# A nanobody against a Lactonifactor helix-turn-helix domain

The target was an XRE-family helix-turn-helix domain from a DNA-binding transcriptional regulator of Lactonifactor, and the binder was a 117-residue nanobody.

Target sequence: MEEKQTEIWSRIGANLRNCRQVQGLTQEELGNRLGVTRNYICSLEKGKCNPTVERIWKISKILDVSMETILRGTEDAVED

Starting nanobody: QVQLQESGGGLVQAGGSLRLSCKASGIVSSISVTTWYRQAPGKERELVALIFRSGITDTVDSVKGRFTISRDNVQNTVYLEMNNLKPEDTAVYYCNAFISRTGTSYWGQGTQVTVSS

This is the structural model for those sequences.
């Protein structure tokens, strides 16, 4: 069921939005750097896209953040 | 708290295949995402593939259709099956285990893959 993937992408989208805002970039400015539209960035941040890991990796380089930062909270482990 | 040991690298001719292993020990139930990276001489480390705890996987476009990431939960090992290898795949391959609850990750030592033409 795609609902688990949707939850992962929603968390990633929220993390990306936070990272973008910390950098002080508008959605349009990030879109320009990535070569996509502002609307794409908006959809991505809302978890409405199903981005490839390569796209996420490129965004991490643009925002100068780690993949760990972007992946935070996507799947929590069971604590022993 | 988590230790990773890569293995399976080596020298292979173009068109050949290798399977890398990333064996995890310690508190392995805490791992949320396992990722393979690679670093060629003189280049930055780059992402290759990842697998989430849920089993969702993805690979970068340059290796899609040639590399497959998978996991064996009994052996606590994540594999990178590499087929139709090309000289540009030559690199040290690293696995990374990310624990999303704490934001902490652990790295293996790396394993060399060399593809000759």
């Amino acid at each position: 069921m795609e609902e688990k993937q949707t939850e992962i992408w929603s968390r990633i989208g929220a993390n990306l939005r936070n990272c973008r805002q910390v950098q002080g970039l508008t959605q349009e400015e990030l879109g320009n750097r990535l070569g996509v539209t502002r609307n794409y960035i908006c959809s991505l941040e809302k978890g409405k896209c199903n981005p490839t890991v390569e796209r996420i990796w490129k965004i991490s380089k643009i925002l100068d953040v780690s993949m760990e930062t972007i992946l935070r909270g996507t799947e929590d482990a069971v604590e022993d | 708290q988590v230790q990773l040991q890569e293995s399976g690298g080596g020298l292979v001719q173009a068109g050949g295949s290798l399977r890398l292993s990333c064996k995890a020990s310690g508190i392995v139930s805490s791992i949320s995402v396992t990722t393979w990276y690679r670093q060629a001489p003189g280049k930055e480390r780059e992402l290759v593939a990842l697998i989430f705890r849920s089993g969702i996987t993805d690979t970068v476009d340059s290796v899609k259709g040639r590399f497959t990431i998978s996991r064996d939960n009994v052996q606590n090992t994540v594999y990178l099956e590499m087929n139709n290898l090309k000289p540009e795949d030559t690199a040290v391959y690293y696995c990374n285990a990310f624990i999303s609850r704490t934001g902490t990750s652990y790295w293996g030592q790396g394993t060399q893959v060399t593809v000759s033409s």

The site on the target combined a hydrophobic helical surface (Ile8, Val53, Trp57, Met67 and Leu71), bordered by Glu54 and Glu68, with an acidic loop running from Arg72 to Ala77. The nanobody's framework and CDR2 covered much of the helical surface, CDR3 lay over Glu68, Leu71 and the start of the loop, and all three CDRs reached Glu75. Numbering is sequential along each chain and follows no antibody scheme.

All structures and effects described here were computed by a predictive model, and none was measured. Each mutant was made from, and compared with, the current lead, the best design up to that point.

## Leu50→Ile

With Leu50→Ile in CDR2, the nanobody likely ranked above the starting design as a binder. Leucine had touched the target's Val53, whereas isoleucine reached both Val53 and Leu71, although the nanobody's Val33 lost its own contact with Leu71. Branching nearer the backbone may have suited this hydrophobic patch better. The mutant became the current lead.

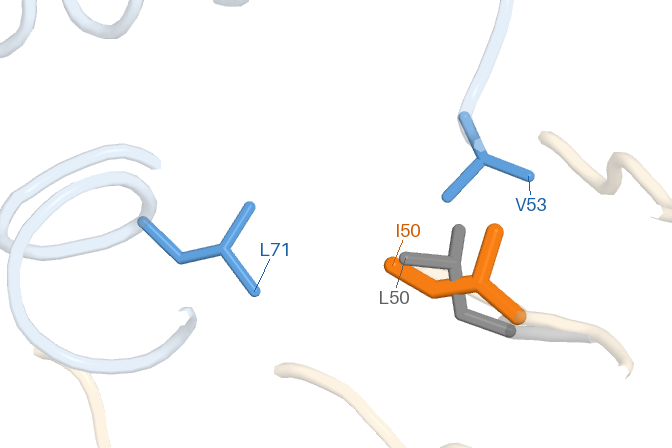
Leu50→Ile beside target Val53 and Leu71, with the old side chain gray, the new one orange and the target's residues blue. In every panel, a dashed line is a polar contact in that particular model; the discussion ignores those that don't recur across predictions.

## Ser32→Tyr

Ser32→Tyr in CDR1 likely made the nanobody a far looser binder. Tyrosine kept serine's contact with the target's Glu75 and added Val78, but elsewhere the nanobody lost the packing of Asp61 against target Glu54 and the hydrogen bond from Asn96 to target Glu68. These distant losses suggested that accommodating the ring had shifted the binder. Ser32 was retained.

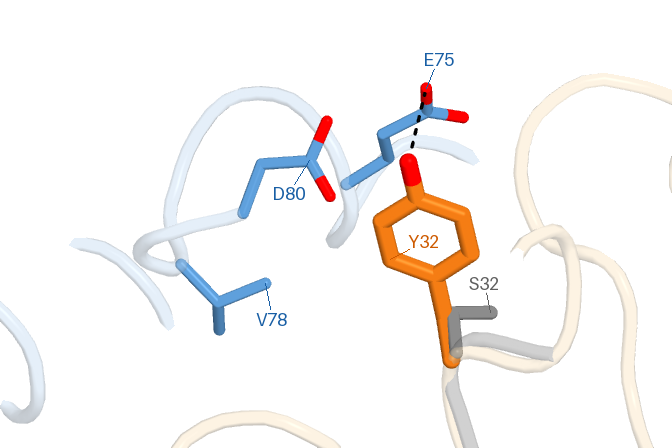
Ser32→Tyr with target Glu75, Val78 and Asp80.

## Ser105→Asn

For the Ser105→Asn mutant in CDR3, the interface was predicted to bind worse. Both side chains lay against the target's Glu68 and hydrogen-bonded to it, and the nanobody's Ser100 even gained contact with target Arg72. The contacts did not explain the decline, and the substitution was dropped.

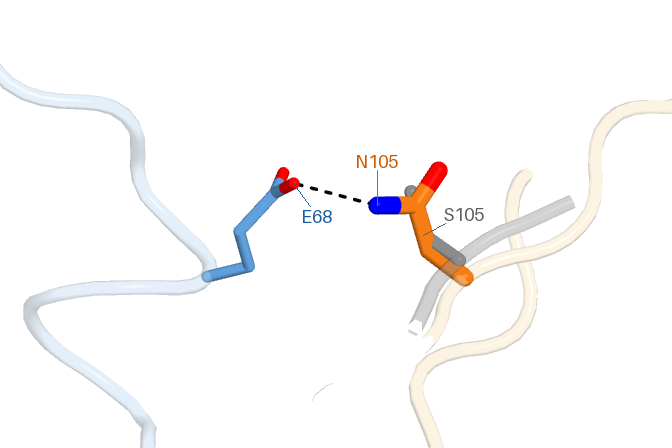
Ser105→Asn with target Glu68.

## Val33→Ile, Ser100→Gly and Ser105→Asn

Together, Val33→Ile, Ser100→Gly and Ser105→Asn made the predicted interaction much weaker, and the complex could not be modelled reliably. In the current lead, Val33 only grazed the target, while Ser100 hydrogen-bonded to target Arg72 and the backbone of Glu75. Glycine removed a hydroxyl and may have loosened CDR3. Asn105 had already been unfavorable alone, but the share of each substitution was unknown, and none was kept.

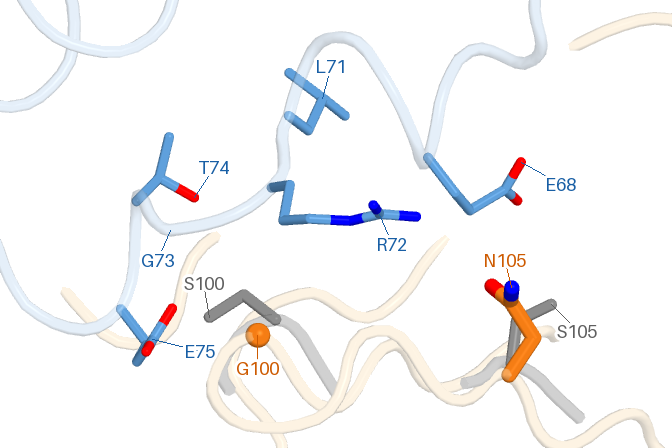
Ser100→Gly and Ser105→Asn with target Glu68 and the stretch from Leu71 to Glu75.

## Arg101→Trp

With Arg101→Trp in CDR3, the nanobody likely outranked the current lead as a binder. Arginine had made only glancing contact with the target's Arg72, whereas tryptophan lay along Asp76, Ala77 and Val78. Even on this acidic loop, a broad ring apparently offered more than a flexible, positively charged side chain. This mutant became the current lead.

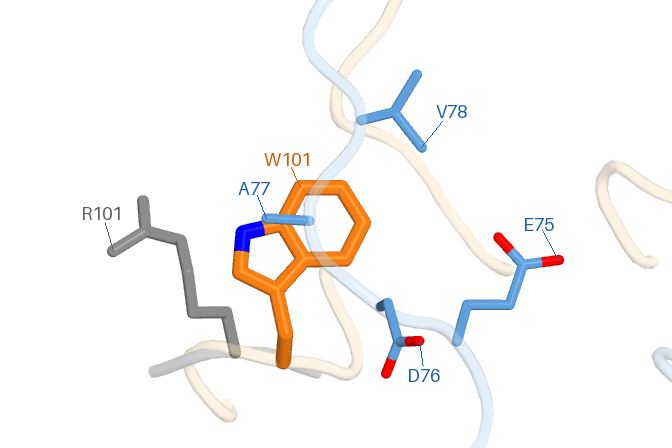
Arg101→Trp with target Glu75, Asp76, Ala77 and Val78.

## Ile56→Thr, Phe98→Leu and Thr102→Ser

Ile56→Thr, Phe98→Leu and Thr102→Ser likely made the nanobody a much looser binder, with no dependable placement on the target. Ile56 had rested against target Gln5, Phe98 had spanned Glu68, Leu71 and Arg72, and Thr102 had just brushed Arg72. Each substitution removed nonpolar surface. The loss of the Phe98 ring was a plausible cause, though it was not tested alone. The current lead stood.

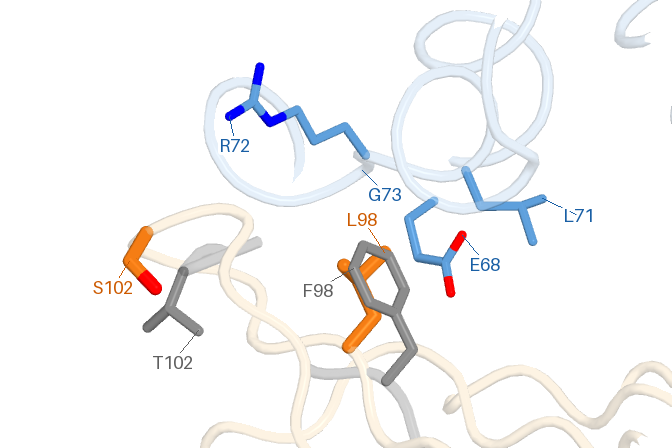
Phe98→Leu and Thr102→Ser with target Glu68, Leu71, Arg72 and Gly73.

## Val28→Thr, Ser54→Asn and Ser105→Ala

For the mutant carrying Val28→Thr, Ser54→Asn and Ser105→Ala, the interface was expected to bind better. Position 28 made no consistent target contact in either form, and position 54 remained marginal, near target Ile8. Ala105 gave up serine's hydrogen bond to target Glu68 but still sat against it, so that bond appeared dispensable. Elsewhere, the nanobody's Ser32 gained a hydrogen bond to target Glu75, while Ser100 lost its packing against Gly73. No substitution could be credited individually, and all three passed into the current lead.

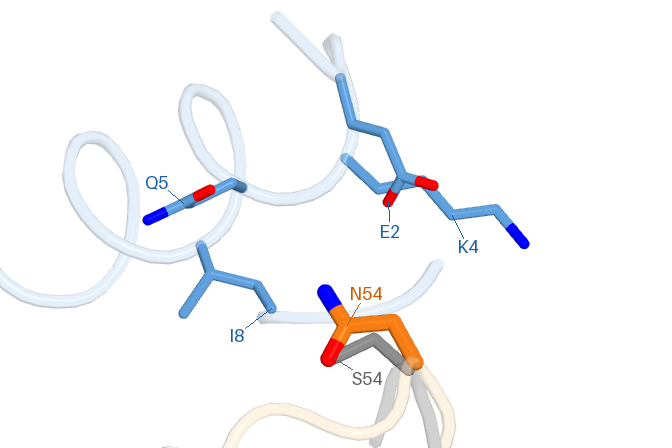
Ser54→Asn with target Glu2, Lys4, Gln5 and Ile8.

## Trp101→Tyr

Relative to the current lead, Trp101→Tyr weakened the predicted interaction. Tryptophan had covered the target's Glu75, Asp76 and Ala77 and formed a backbone hydrogen bond with Arg72. Tyrosine retained only Asp76 and Ala77, suggesting that the larger ring system mattered as well as aromatic character. Trp101 stayed.

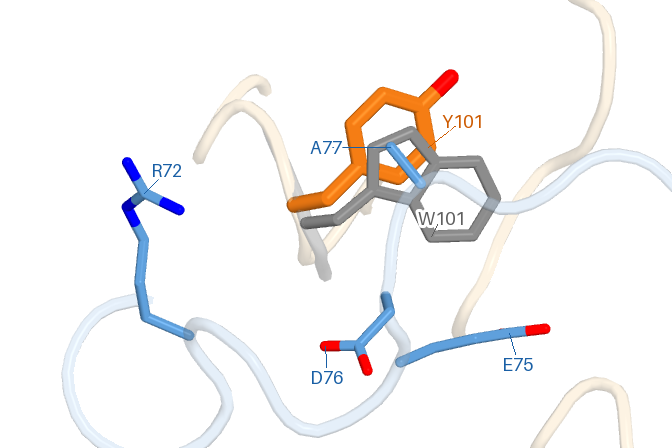
Trp101→Tyr with target Arg72, Glu75, Asp76 and Ala77.

## Ser32→Arg, Asn96→Lys and Ser100→Asp

With Ser32→Arg, Asn96→Lys and Ser100→Asp, the nanobody likely ranked far below the current lead, and its binding position became uncertain. Ser32 had hydrogen-bonded to target Glu75, Asn96 to Glu68, and Ser100 to Arg72, Gly73 and Glu75. The two new positive charges nominally complemented the glutamates, but their long side chains may not have fitted, and Asp100 brought negative charge to an acidic loop. The set was discarded.

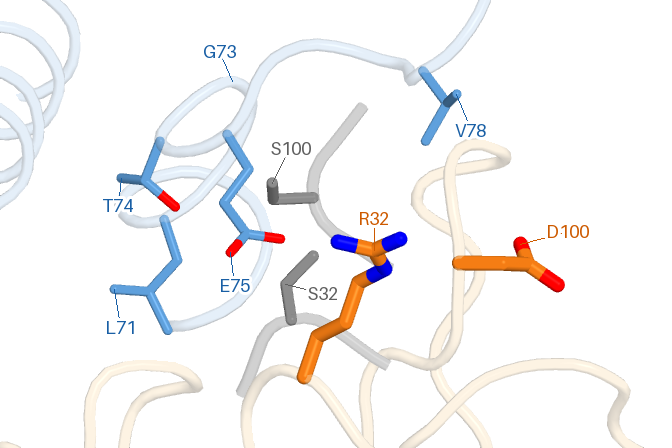
Ser100→Asp and Ser32→Arg, with the mutant laid onto the earlier design's pose, near target Leu71, Gly73, Thr74, Glu75 and Val78.

## Ser32→Asp

Ser32→Asp alone likely made the nanobody a far looser binder and left no trustworthy model of the complex. A hydroxyl that could donate a hydrogen bond to the target's Glu75 had become a carboxylate, which would be expected to repel it. Taken with the tyrosine result, this pointed to a need for a side chain both small and uncharged. Serine remained.

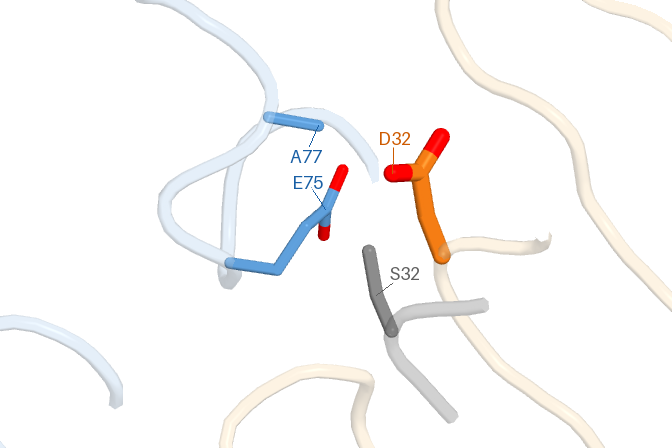
Ser32→Asp with target Glu75 and Ala77.

## Arg53→His, Phe98→Asp and Gly103→Glu

For the Arg53→His, Phe98→Asp and Gly103→Glu mutant, the interface was predicted to bind far worse, and no convincing arrangement emerged. The nanobody's Arg53 had formed a salt bridge with target Glu75, which the shorter, mostly neutral histidine was unlikely to reproduce. Asp98 replaced the ring over target Leu71 with a charge near Glu68, and Glu103 added bulk where glycine had skimmed Arg72. Any of these could have contributed, and none was adopted.

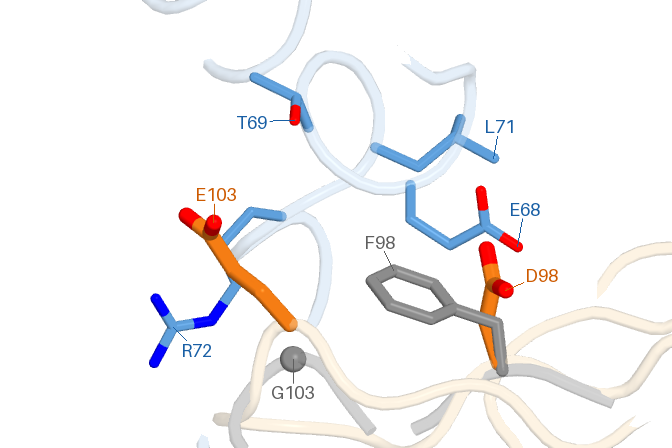
Phe98→Asp and Gly103→Glu, with the mutant superimposed on the earlier design's pose, near target Glu68, Thr69, Leu71 and Arg72.

## Ile50→Leu, Asp58→Asn and Ala105→Asp

Ile50→Leu, Asp58→Asn and Ala105→Asp made the modelled interaction much weaker, leaving the nanobody without a well-defined position. Ile50 and Asp58 had both touched the target's Val53, with Asp58 also hydrogen-bonding to its backbone. Leu50 undid an earlier gain but had been tolerated in the starting design. Suspicion therefore fell more on Asn58, a poorer hydrogen-bond acceptor, or on Asp105, a like charge beside target Glu68. The current lead was unchanged.

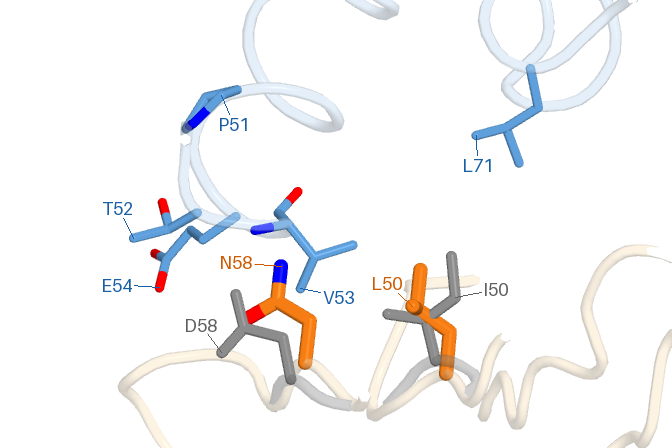
Asp58→Asn and Ile50→Leu, with the mutant placed in the earlier design's pose, near target Thr52, Val53, Glu54 and Leu71.

## Asn96→Ile, Ser100→Val and Gly103→His

With Asn96→Ile, Ser100→Val and Gly103→His, the nanobody likely fell far below the current lead and could not be positioned with confidence. Isoleucine and valine lacked the polar groups with which Asn96 had bonded to target Glu68 and Ser100 to the Glu75 backbone. Histidine may also have crowded target Arg72. These effects could not be separated, and the mutant was set aside.

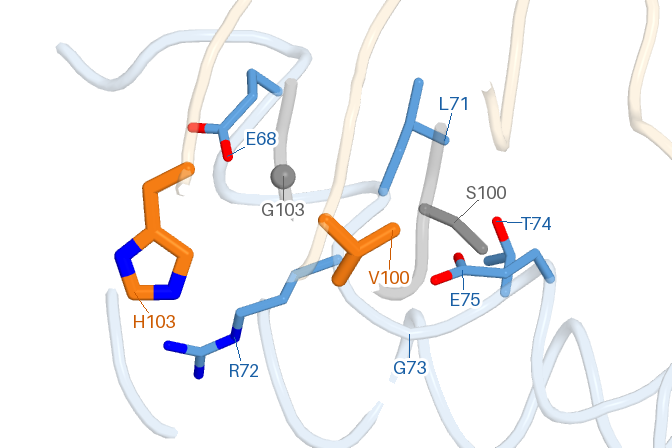
Ser100→Val and Gly103→His with target Glu68 and the stretch from Leu71 to Glu75.

## Arg53→Asn

Arg53→Asn in CDR2 likely made the nanobody a much looser binder. The salt bridge to target Glu75 disappeared, and asparagine touched Asp76 instead. The nanobody's Ser100 and Trp101 both lost their backbone hydrogen bonds to target Arg72, and its Ser32 no longer packed against Glu75. New contacts with target Leu71 and Gly73 did not compensate. Arginine seemed to help hold the target loop in register with CDR3, and it was kept.

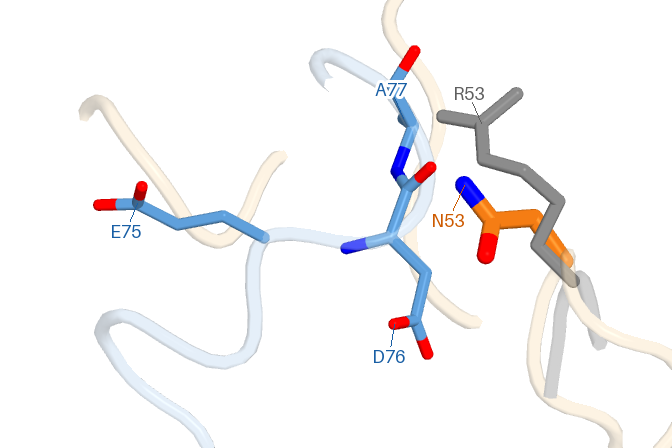
Arg53→Asn with target Glu75, Asp76 and Ala77.

## Phe98→Asn, Trp101→Lys and Ala105→Arg

For the Phe98→Asn, Trp101→Lys and Ala105→Arg mutant, the interface was expected to bind far worse. Asn98 lost the target's Leu71 and Arg72 and scarcely reached Glu68, Lys101 found no lasting partner, and Arg105 touched Glu68 without forming a salt bridge. The nanobody's polar bonds from Ser32 and Arg53 to target Glu75, and from Asn96 to Glu68, also vanished. Added positive charge and new contacts with target Ile12 and Leu71 apparently could not replace two aromatic rings. The set was rejected.

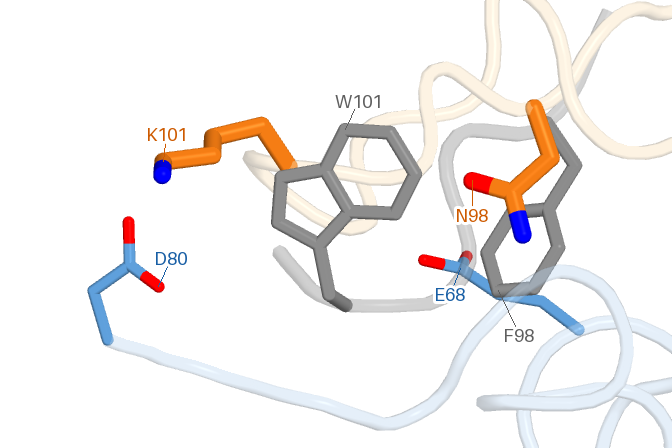
Trp101→Lys and Phe98→Asn, with the old binder laid onto the new pose, near target Glu68 and Asp80.

## Gly103→Gln

Relative to the current lead, Gly103→Gln greatly weakened the predicted interaction. Glutamine pressed against the target's Arg72, which glycine had hardly reached. The nanobody's Ser100 gained a different hydrogen bond to target Glu75, and its Val33 met Leu71, but Ser100 lost its backbone-mediated bonds with Arg72, Gly73 and Glu75. A side chain here may have pushed the two loops apart or disfavored a turn that needed glycine. Gly103 was retained.

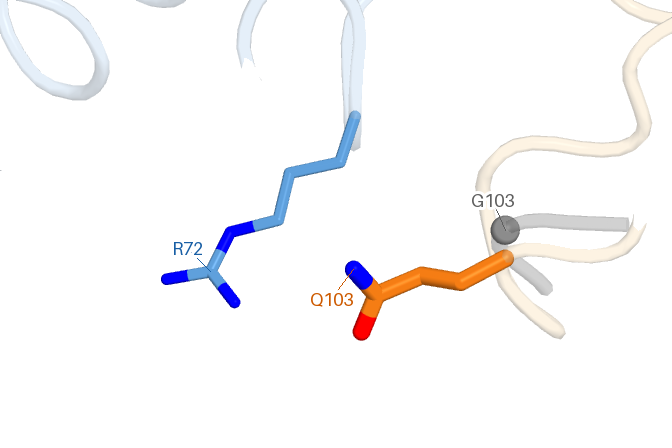
Gly103→Gln with target Arg72.

## Asn96→Lys, Gly103→Val and Ala105→Val

With Asn96→Lys, Gly103→Val and Ala105→Val, the nanobody likely ranked well below the current lead, a large decline. Lys96 turned a hydrogen bond to target Glu68 into a salt bridge, Val105 stayed against Glu68, and Val103 met Arg72. However, the nanobody's Ser100 and Trp101 lost their backbone hydrogen bonds to Arg72, and Trp101 left Asp76. The pattern resembled that of Gly103→Gln, hinting at position 103 without isolating it. None of the three was carried forward.

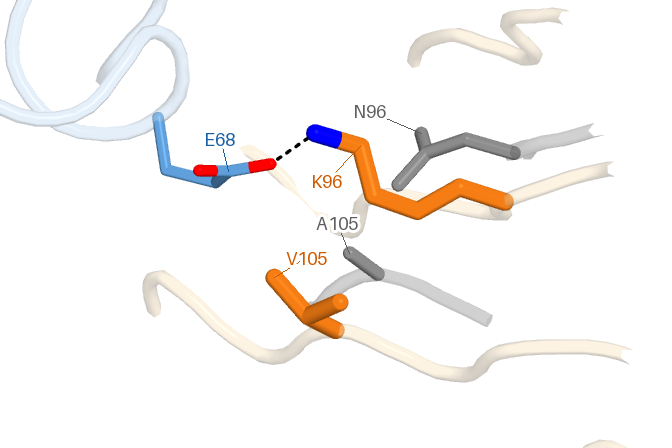
Asn96→Lys and Ala105→Val with target Glu68.

## The final design

The best design carried Val28→Thr, Leu50→Ile, Ser54→Asn, Arg101→Trp and Ser105→Ala. It was predicted to bind far better than the starting nanobody, with a confidently modelled interface.

Final nanobody: QVQLQESGGGLVQAGGSLRLSCKASGITSSISVTTWYRQAPGKERELVAIIFRNGITDTVDSVKGRFTISRDNVQNTVYLEMNNLKPEDTAVYYCNAFISWTGTAYWGQGTQVTVSS

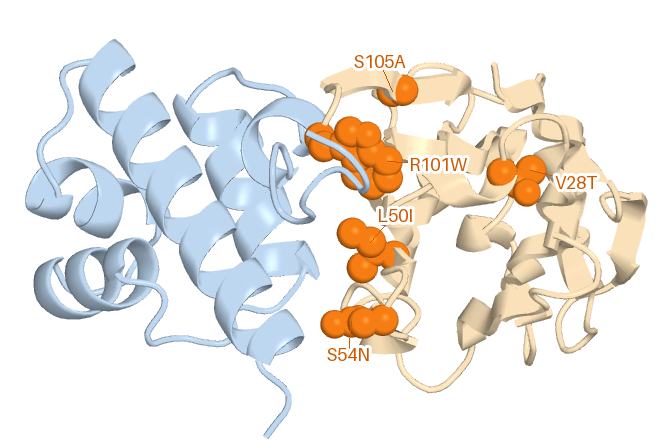
The whole final complex, with the target pale blue, the binder pale orange and the side chains that differ from the start as orange spheres.

## What the predictions favored

On the target's helices, the predictions favored nonpolar cover. The nanobody's Ile50 met target Val53, Leu47 and Tyr37 met Trp57, and Phe52 and Phe98 met Leu71, with hydrogen bonds from Asp58 to the Val53 backbone and from Asn96 to Glu68. Of these nanobody positions, only 50 was varied alone, and isoleucine was preferred to leucine.

Along the target's Arg72–Ala77 loop, they favored a large aromatic at nanobody position 101, tryptophan above tyrosine or arginine, with Arg53 and a small, neutral Ser32 engaging target Glu75. They also favored glycine at 103, apparently because it preserved the backbone bonding of Ser100 and Trp101 to the loop. A small residue seemed to suit position 105.

The changes to avoid were bulk at nanobody positions 32 and 103, negative charge beside target Glu75 and probably Glu68, and loss of Arg53. Every combination that replaced Phe98, Asn96 or Ser100 was also predicted to bind far worse. Extra contacts or positive charges brought no net predicted gain when the hydrogen bonds between CDR3 and the target loop were lost.